Side-chain swaps in a minibinder against a Flavihumibacter protein

The target is the phosphatidic acid phosphatase type 2/haloperoxidase domain-containing protein from Flavihumibacter.

Target sequence: MKLPRILLAFLALSFSSMRVTAQAPAIDKTTLMEFMEDRTHGHMEFYQGISNSTGAISFAVPVSLFVAAQVRHDPAMTRKALYIGESIAVSSLFTTVLKHTVNRTRPSKDYPGLIIPESSGGSPSFPSGHTSQAFSTATALFIAYPKWYVGVPAFGWASLVGYSRMYLGVHYPSDVAAGALLGAGSAWLTLKANQWINHQHFKKRSLVLN

Starting minibinder, 75 residues: DEYLYRHVVATLFGAGFYLENEDDYGGEEARQILIALLEYDIDVLKTGDFPEEYKDRIEILIEMSELAKFLLEQV

A model of the two together, with the target as the first chain:
Amino acid sequence: MKLPRILLAFLALSFSSMRVTAQAPAIDKTTLMEFMEDRTHGHMEFYQGISNSTGAISFAVPVSLFVAAQVRHDPAMTRKALYIGESIAVSSLFTTVLKHTVNRTRPSKDYPGLIIPESSGGSPSFPSGHTSQAFSTATALFIAYPKWYVGVPAFGWASLVGYSRMYLGVHYPSDVAAGALLGAGSAWLTLKANQWINHQHFKKRSLVLN
Amino acid sequence: DEYLYRHVVATLFGAGFYLENEDDYGGEEARQILIALLEYDIDVLKTGDFPEEYKDRIEILIEMSELAKFLLEQV
């Protein structure tokens, strides 16, 4: 079996490059210091709420679609729900692999007393798990329902999730950017994997009929 | 086997959530339940008799389930 080993090799090469990136852009530090200066209690509560919505929304989207699909006896909706769930699972597994391979320390540990965290975060900093989860959810949902009134709210929310992680002092901007790309990429990869499997199925049937 | 596919996806989804939210959610009991579910899924996927056309999908599901189990065991 070669596909998972190719994925692991790709991730290993990405990890080497990202270790160099994770170790030091001055832009990462400077940007977070500006967030520390601009904090207010009202904005803090808003971004904590946005950040905390990540798990709830990422769970509710595929689960509610699945339940609705079963009630309506709608096989197409069932498949969309499963696709969204698969995309989120893929993103989470890859994020976890990258976290423990890159093993980047969080901003509050790198700059104690200067960057004060307002959310929990015991796992490695790179990449941002909330951001990857939100972007995999948003990307998969938009792919399943490619309408502007789905895409704009979904990516708006995912972007706010990413921003909230920086505002709360728990991730560097580069952690957030990498998380967004990983989350969206995981949804795209999951789509292509499903299409490739389905294309081979139709191809075999077509050859038999012809 | 459609129910098997749904079960495998659900288990992987749960494992992903545990791994991304381990600081705030789940505990040792949830981790062990997920490992047990992954072990069940891997066993059924490896020992089941599936049509040739699903072979690539089965292999991908096995590899992803084994990765998820490995990551959970490292926690």
């Amino acid at each position: 079996m070669k596909l998972p080993r190719i994925l692991l090799a790709f991730l290993a090469l990405s990890f080497s490059s990202m270790r160099v990136t994770a170790q030091a852009p001055a832009i990462d530090k400077t940007t977070l210091m500006e967030f520390m200066e601009d904090r207010t209690h009202g904005h803090m509560e808003f971004y904590q709420g946005i950040s905390n919505s990540t798990g709830a929304i990422s769970f509710a989207v595929p689960v509610s679609l699945f339940v609705a699909a079963q009630v309506r006896h709608d096989p197409a909706m069932t498949r969309k729900a499963l696709y969204i769930g698969e995309s989120i699972a893929v993103s989470s597994l890859f994020t976890t692999v990258l976290k423990h391979t890159v093993n980047r320390t969080r901003p509050s540990k790198d700059y104690p007393g200067l960057i004060i965290p307002e959310s929990s975060g015991g796992s490695p900093s790179f990449p941002s798990g909330h951001t990857s989860q939100a972007f995999s959810t948003a990307t998969a949902l938009f792919i399943a329902y490619p309408k502007w009134y789905v895409g704009v709210p979904a990516f708006g929310w995912a972007s706010l999730v990413g921003y909230s992680r920086m505002y709360l002092g728990v991730h560097y901007p580069s952690d957030v950017a990498a998380g967004a790309l990983l989350g969206a990429g995981s949804a795209w990869l999951t789509l292509k994997a499903n299409q490739w499997i389905n294309h081979q199925h139709f191809k075999k049937r077509s050859l038999v009929l012809n | 086997d459609e129910y098997l596919y749904r079960h495998v996806v659900a288990t992987l989804f749960g494992a992903g959530f545990y791994l991304e939210n381990e600081d705030d959610y789940g505990g040792e009991e949830a981790r062990q339940i997920l490992i047990a579910l992954l072990e069940y899924d891997i066993d059924v996927l490896k020992t089941g008799d599936f049509p040739e056309e699903y072979k690539d999908r089965i292999e991908i599901l096995i590899e992803m389930s084994e990765l998820a189990k490995f990551l959970l065991e490292q926690v």

Every structure and outcome described here is a model's prediction, and none comes from an experiment.

The first candidate makes the swap F17H in the binder's first helix, and it is far less likely to bind, by the model. In the starting design, which serves as the baseline, Phe17 rests against the target's Gly55, Ser58, Phe59 and Gln133. Histidine keeps a flat ring but is smaller and more polar, so it plausibly covers this patch less well. The model cannot place the altered binder reliably, leaving no new contacts to inspect. Phe17 stays.

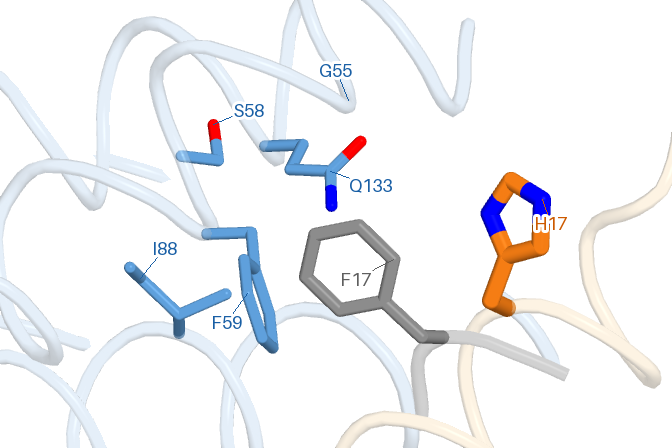
F17H beside target Gly55, Ser58, Phe59, Ile88 and Gln133, with the old side chain in gray, the new one in orange and target residues in blue. Throughout, dashed lines are the polar contacts of just the one model drawn; the description keeps to bonds found in a majority of the models.

One helical turn earlier, F13L comes out far behind in the prediction. The binder's Phe13 sits among target Phe59, Pro62, Gly85 and Ile88, a nonpolar group in which glycine leaves room for a ring. With leucine, no dependable bound arrangement emerges. Leucine is also hydrophobic, which suggests that size or shape matters here too. The swap is dropped.

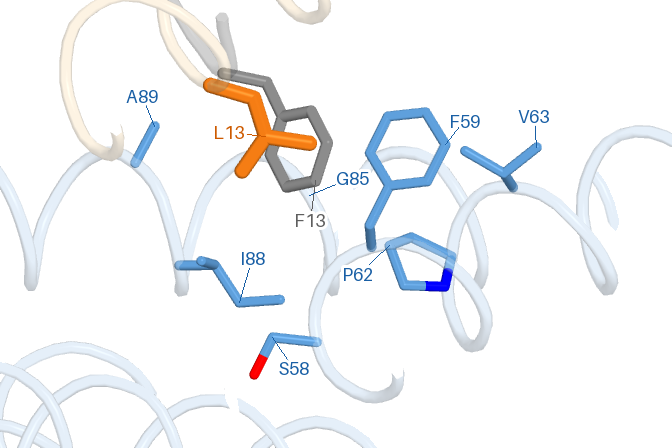
F13L among target Ser58, Phe59, Pro62, Val63, Gly85, Ile88 and Ala89.

E20Q, also in the first helix, is predicted to stabilize the complex. Glu20 lies against target Ser92, Thr95 and Gly129 and forms hydrogen bonds with Thr95 and Ser132. Gln20 stays against Ser92 and Gly129 and hydrogen-bonds to Ser92 instead. These neighbors are uncharged, so a neutral amide may be easier to bury among them than a carboxylate. Elsewhere, binder Glu22 gains contact with target Gly121, and binder Leu67 with target Leu93. This candidate becomes the baseline.

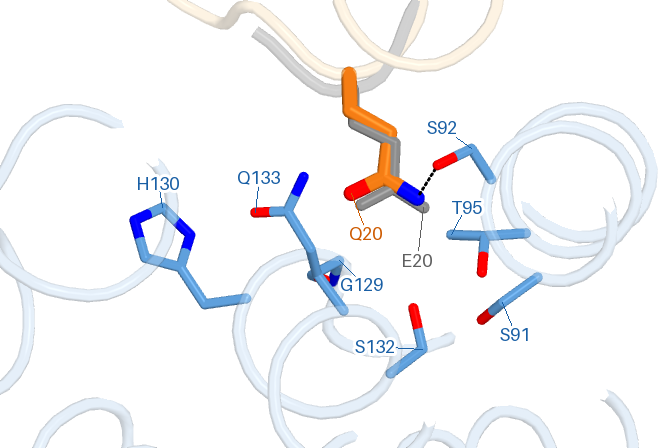
E20Q with target Ser91, Ser92, Thr95, Gly129, His130, Ser132 and Gln133.

With E63V/L71A, both in the binder's third helix, the modelled interface deteriorates sharply. Glu63 touches target Pro4 and Ile6, whereas Val63 finds no lasting partner. Leu71 spans target Leu93, Thr96 and Val97, but the short Ala71 only grazes Thr96, and binder Leu67 loses its hold on target Leu93. Lost hydrophobic packing is a reasonable explanation, although the effects of the two swaps cannot be separated. Neither is kept.

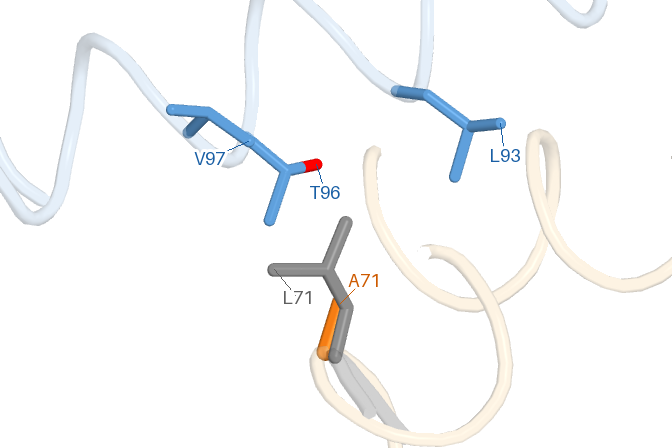
L71A opposite target Leu93, Thr96 and Val97.

The pair Y5F/L71I underperforms in silico by a wide margin. In the baseline, binder Tyr5 lies against target Leu82 and Glu86 and hydrogen-bonds to the latter, and phenylalanine lacks the hydroxyl for that bond. Isoleucine at binder position 71 branches closer to the backbone than leucine, which could spoil the fit against target Leu93, Thr96 and Val97. The predicted complex is too uncertain to show whether either happens to be the cause, and both swaps are discarded.

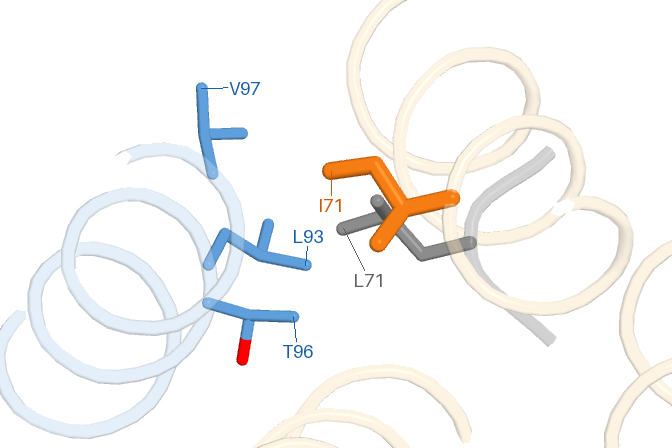
L71I opposite target Leu93, Thr96 and Val97.

Back in the first helix, F13T is predicted to destabilize the complex severely. Threonine is small and partly polar, and probably cannot fill the space that the binder's ring occupies between target Phe59, Pro62, Gly85 and Ile88. The model finds no convincing placement for this candidate, so the baseline keeps Phe13.

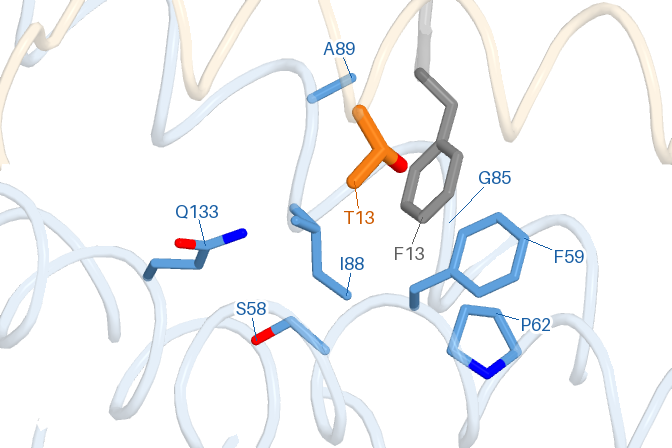
F13T among target Ser58, Phe59, Pro62, Gly85, Ile88, Ala89 and Gln133.

E22H, toward the end of the same helix, comes out about level with the baseline in the prediction. Glu22 forms salt bridges with target Arg106 and Arg165 and touches Gly121. His22 has no consistent partner, and binder Phe17 also loses contact with target Ser58 and Gln133. The contacts do not explain why this costs so little, though salt bridges often give back little more than it costs to strip water from their charges. The swap is not adopted.

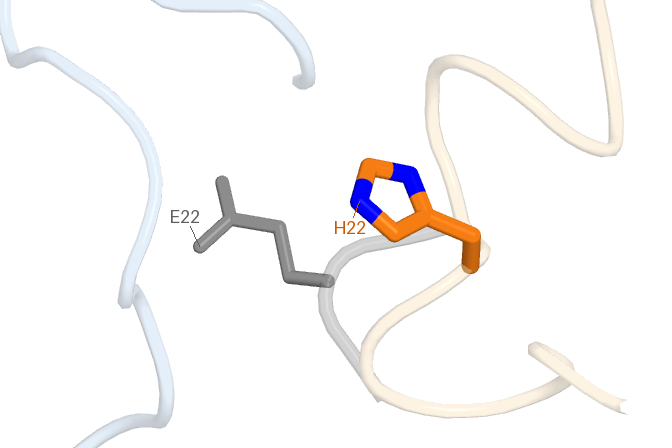
E22H, with the old binder laid onto the new pose and no target residue near enough to draw.

F13I leaves the binder much less likely to bind, by the model. The packing of Phe13 against target Phe59, Pro62, Gly85 and Ile88 again gives way to a complex too uncertain to interpret. Leucine, threonine and isoleucine differ in polarity and branching, but all are smaller than phenylalanine and none is aromatic. The likeliest reading is that this pocket needs a large, flat side chain. Phe13 remains.

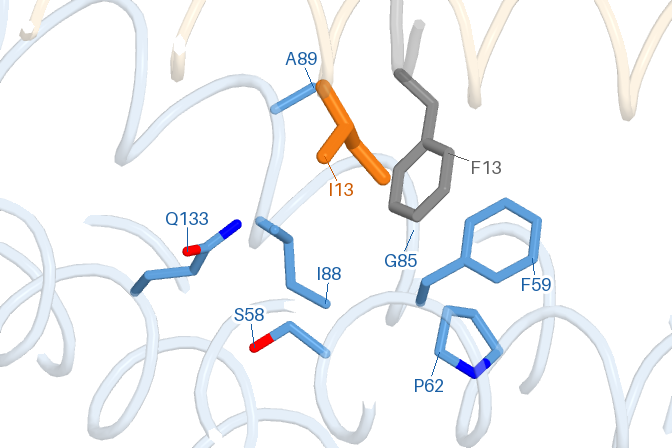
F13I among target Ser58, Phe59, Pro62, Gly85, Ile88, Ala89 and Gln133.

R6Y/E22K changes both ends of the first helix, and the modelled interface improves. Arg6 lies against target Phe66 and Leu82 and hydrogen-bonds to Gln70. Tyr6 gives up that bond, keeps the packing and also reaches target Thr78. Lys22 loses the glutamate's salt bridges and its contact with target Gly121, and merely brushes target Ser123.

Other contacts shift as well. Binder Gln20 now meets target Gln133, binder Asp23 hydrogen-bonds to the backbone of target Gly122, and binder Glu53 forms a salt bridge with target Arg205, while binder Phe17 loses target Ser58 and Gln133. This candidate alone cannot assign the gain to either swap. Both join E20Q in the baseline.

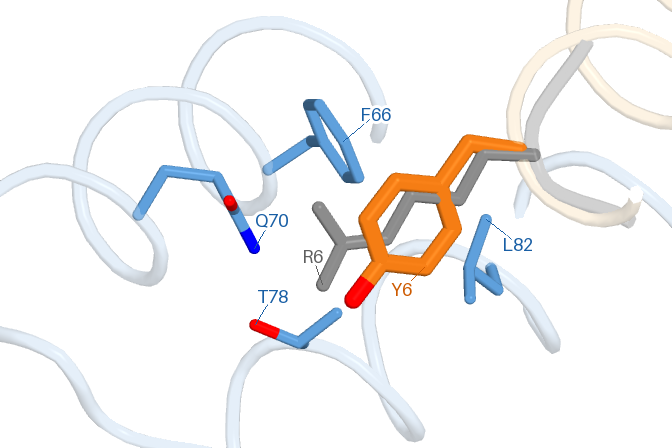
R6Y beside target Phe66, Gln70, Thr78 and Leu82.

In the third helix, Y54D outperforms the baseline in silico. Tyr54 has no regular contact with the target, whereas Asp54 hydrogen-bonds to target His201. Nearby, binder Glu53 gains packing against target Lys204 and Arg205, and binder Asp56 against target Gln200. In exchange, binder Arg57 loses a hydrogen bond to target Asn194, and binder Glu63 loses its hydrogen bond and salt bridge to target Arg5. A short acidic side chain plausibly suits the positively charged stretch around His201. The swap is carried forward.

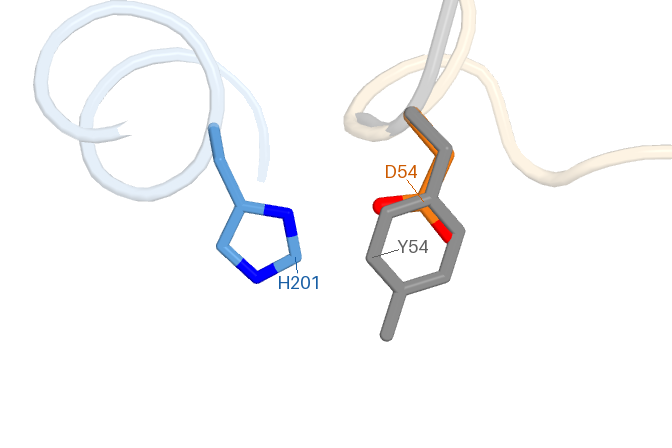
Y54D next to target His201.

A turn further along, R57W comes out behind in the prediction. Both arginine and tryptophan lie against target Ile197, so the visible difference is among the neighbors: binder Glu53 loses its packing and salt bridge with target Arg205, and binder Asp56 loses target Gln200. The rigid, bulky ring may keep this part of the helix from seating as it does with flexible arginine. Arg57 is retained.

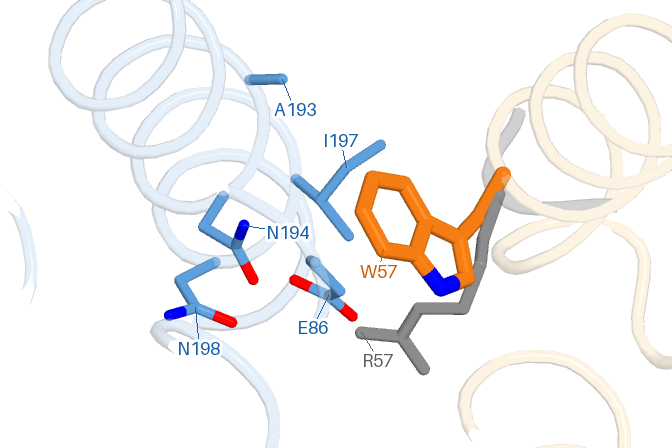
R57W with target Glu86, Ala193, Asn194, Ile197 and Asn198.

L12I, in the first helix, leaves the modelled interface about as good as before. Either side chain only skims target Ala89 and Leu93, which may be why the position of the branch matters so little. Binder Leu67 picks up a contact with target Pro4 without a clear benefit, and the baseline stands.

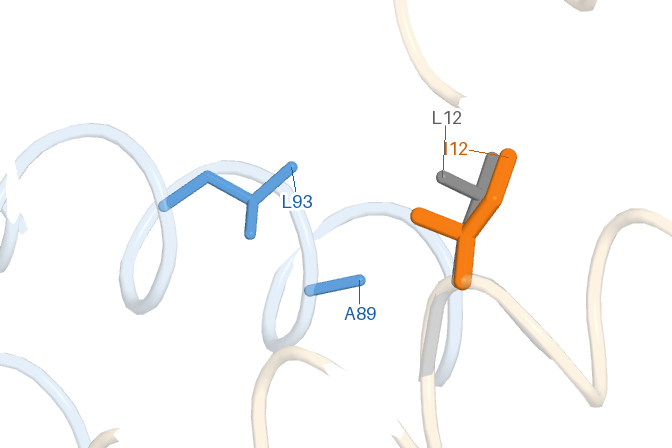
L12I near target Ala89 and Leu93.

Y6R restores the binder's original residue at position 6 and makes no appreciable difference in silico. Arg6 keeps the packing against target Phe66 and Leu82 and gives up Thr78, so arginine's long aliphatic stem appears to serve about as well as a ring. This points to E22K as the likelier source of the earlier joint gain, although the baseline has since acquired Y54D and the faint contact of Lys22 offers no explanation. Tyr6 stays.

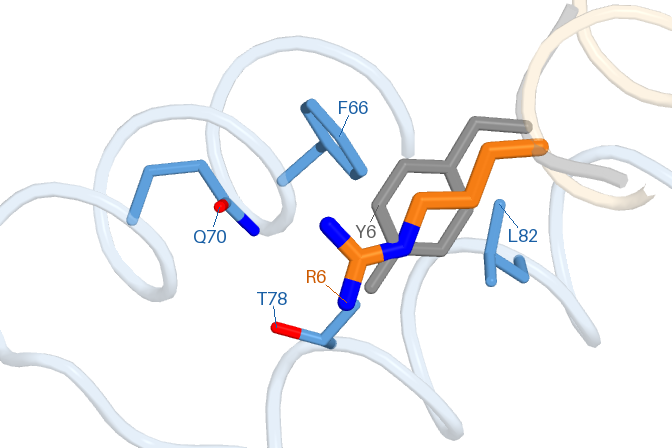
Y6R beside target Phe66, Gln70, Thr78 and Leu82.

With Y18F, the binder is about as likely to bind as before, by the model. Neither ring at this first-helix position engages the target consistently, so the hydroxyl seems dispensable. Binder Glu59 and Glu63 gain salt bridges to target Arg5, while binder Gln20 loses contact with target Gln133. These shifts bring no net advantage, and the swap is set aside.

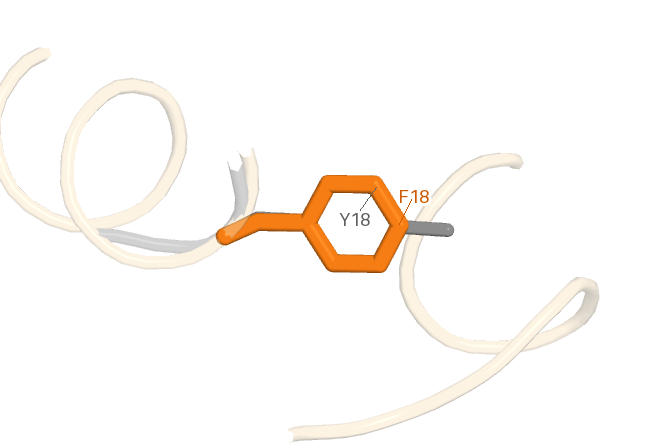
Y18F, with no target residue close enough to be shown.

Y5N performs on a par with the baseline in silico. Tyr5 lies against target Leu82 and hydrogen-bonds to Glu86, while the shorter Asn5 makes only glancing contact with Leu82. Target Glu86 forms a salt bridge with binder Arg57 instead. That may compensate, or the tyrosine's contacts may simply be worth little. The baseline is unchanged.

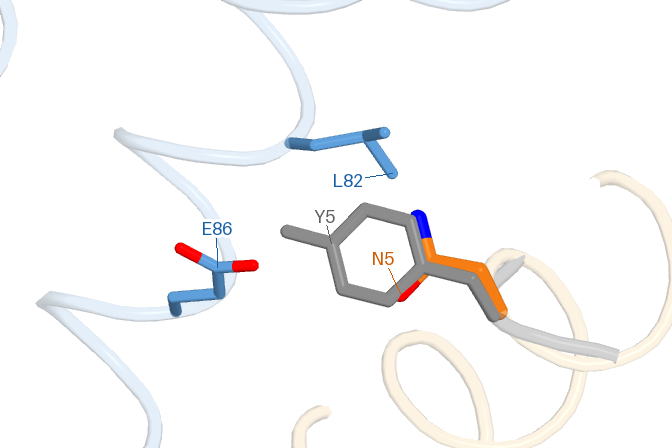
Y5N near target Leu82 and Glu86.

At the same position, Y5F alone is predicted neither to stabilize nor to destabilize the complex noticeably. Phe5 keeps neither the hydrogen bond to target Glu86 nor regular contact with Leu82, which supports the view that binder Tyr5 contributes little. It also makes L71I the main suspect in the large setback of Y5F/L71I, with the caveat that the pair was tested on an earlier baseline. The swap is not taken up.

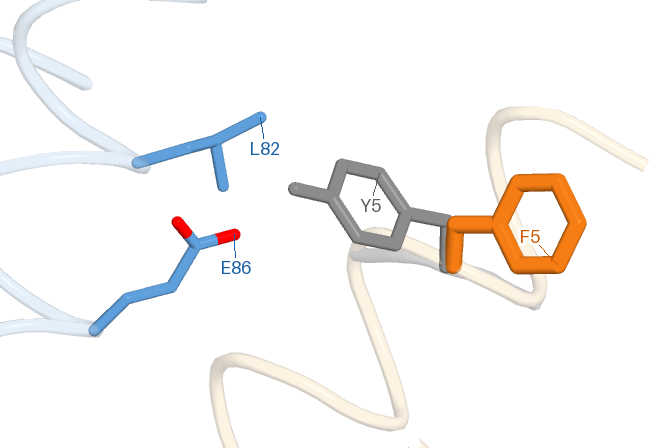
Y5F near target Leu82 and Glu86.

Y3A, near the start of the binder, ends up roughly even in the prediction. Neither tyrosine nor alanine makes lasting contact with the target, which probably explains why a whole ring can go with so little effect. The baseline keeps Tyr3.

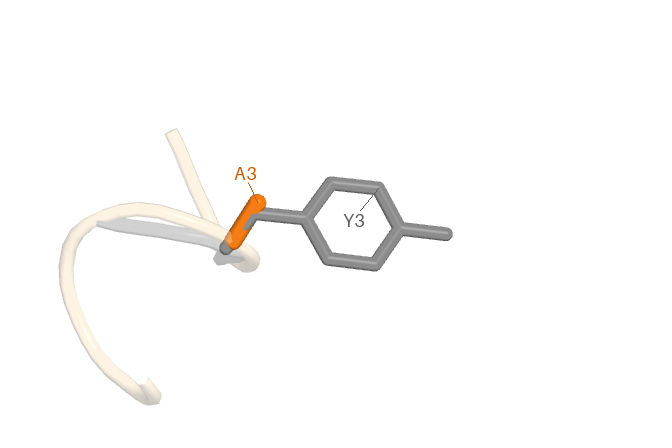
Y3A, with no target residue within drawing range.

The best design overall is R6Y/E20Q/E22K/Y54D. It comes out far ahead of the starting binder in the prediction, and its interface is modelled with confidence.

Final sequence: DEYLYYHVVATLFGAGFYLQNKDDYGGEEARQILIALLEYDIDVLKTGDFPEEDKDRIEILIEMSELAKFLLEQV

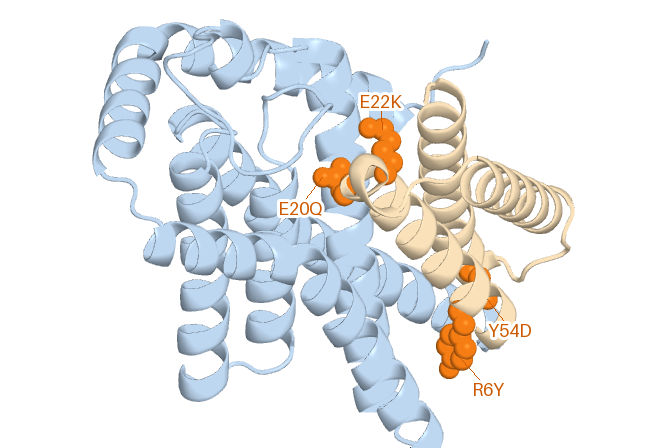
The whole final complex, with the target in pale blue, the binder in pale orange and the side chains changed by R6Y/E20Q/E22K/Y54D as orange spheres.

For this target, the predictions favor a binder with aromatic anchors in its first helix: Phe13 against target Phe59, Pro62, Gly85 and Ile88, and Phe17 against target Gly55 and Phe59. They also appear to favor leucine at binder position 71, covering target Leu93, Thr96 and Val97, although that evidence comes from paired swaps.

Around these anchors, they favor a neutral glutamine at binder position 20 among the target's serines and threonines, and an aspartate at 54 facing target His201, with binder Glu53 and Asp56 pairing with target Arg205 and Lys204. Lysine at binder position 22 may help, for reasons the contacts leave open. Position 6 accepts tyrosine or arginine, and positions 3, 5, 12 and 18 tolerate the single swaps tried.

The binder changes that the predictions argue against are smaller, non-aromatic side chains at 13, histidine at 17, tryptophan at 57 and, less certainly, a shortened or differently branched side chain at 71.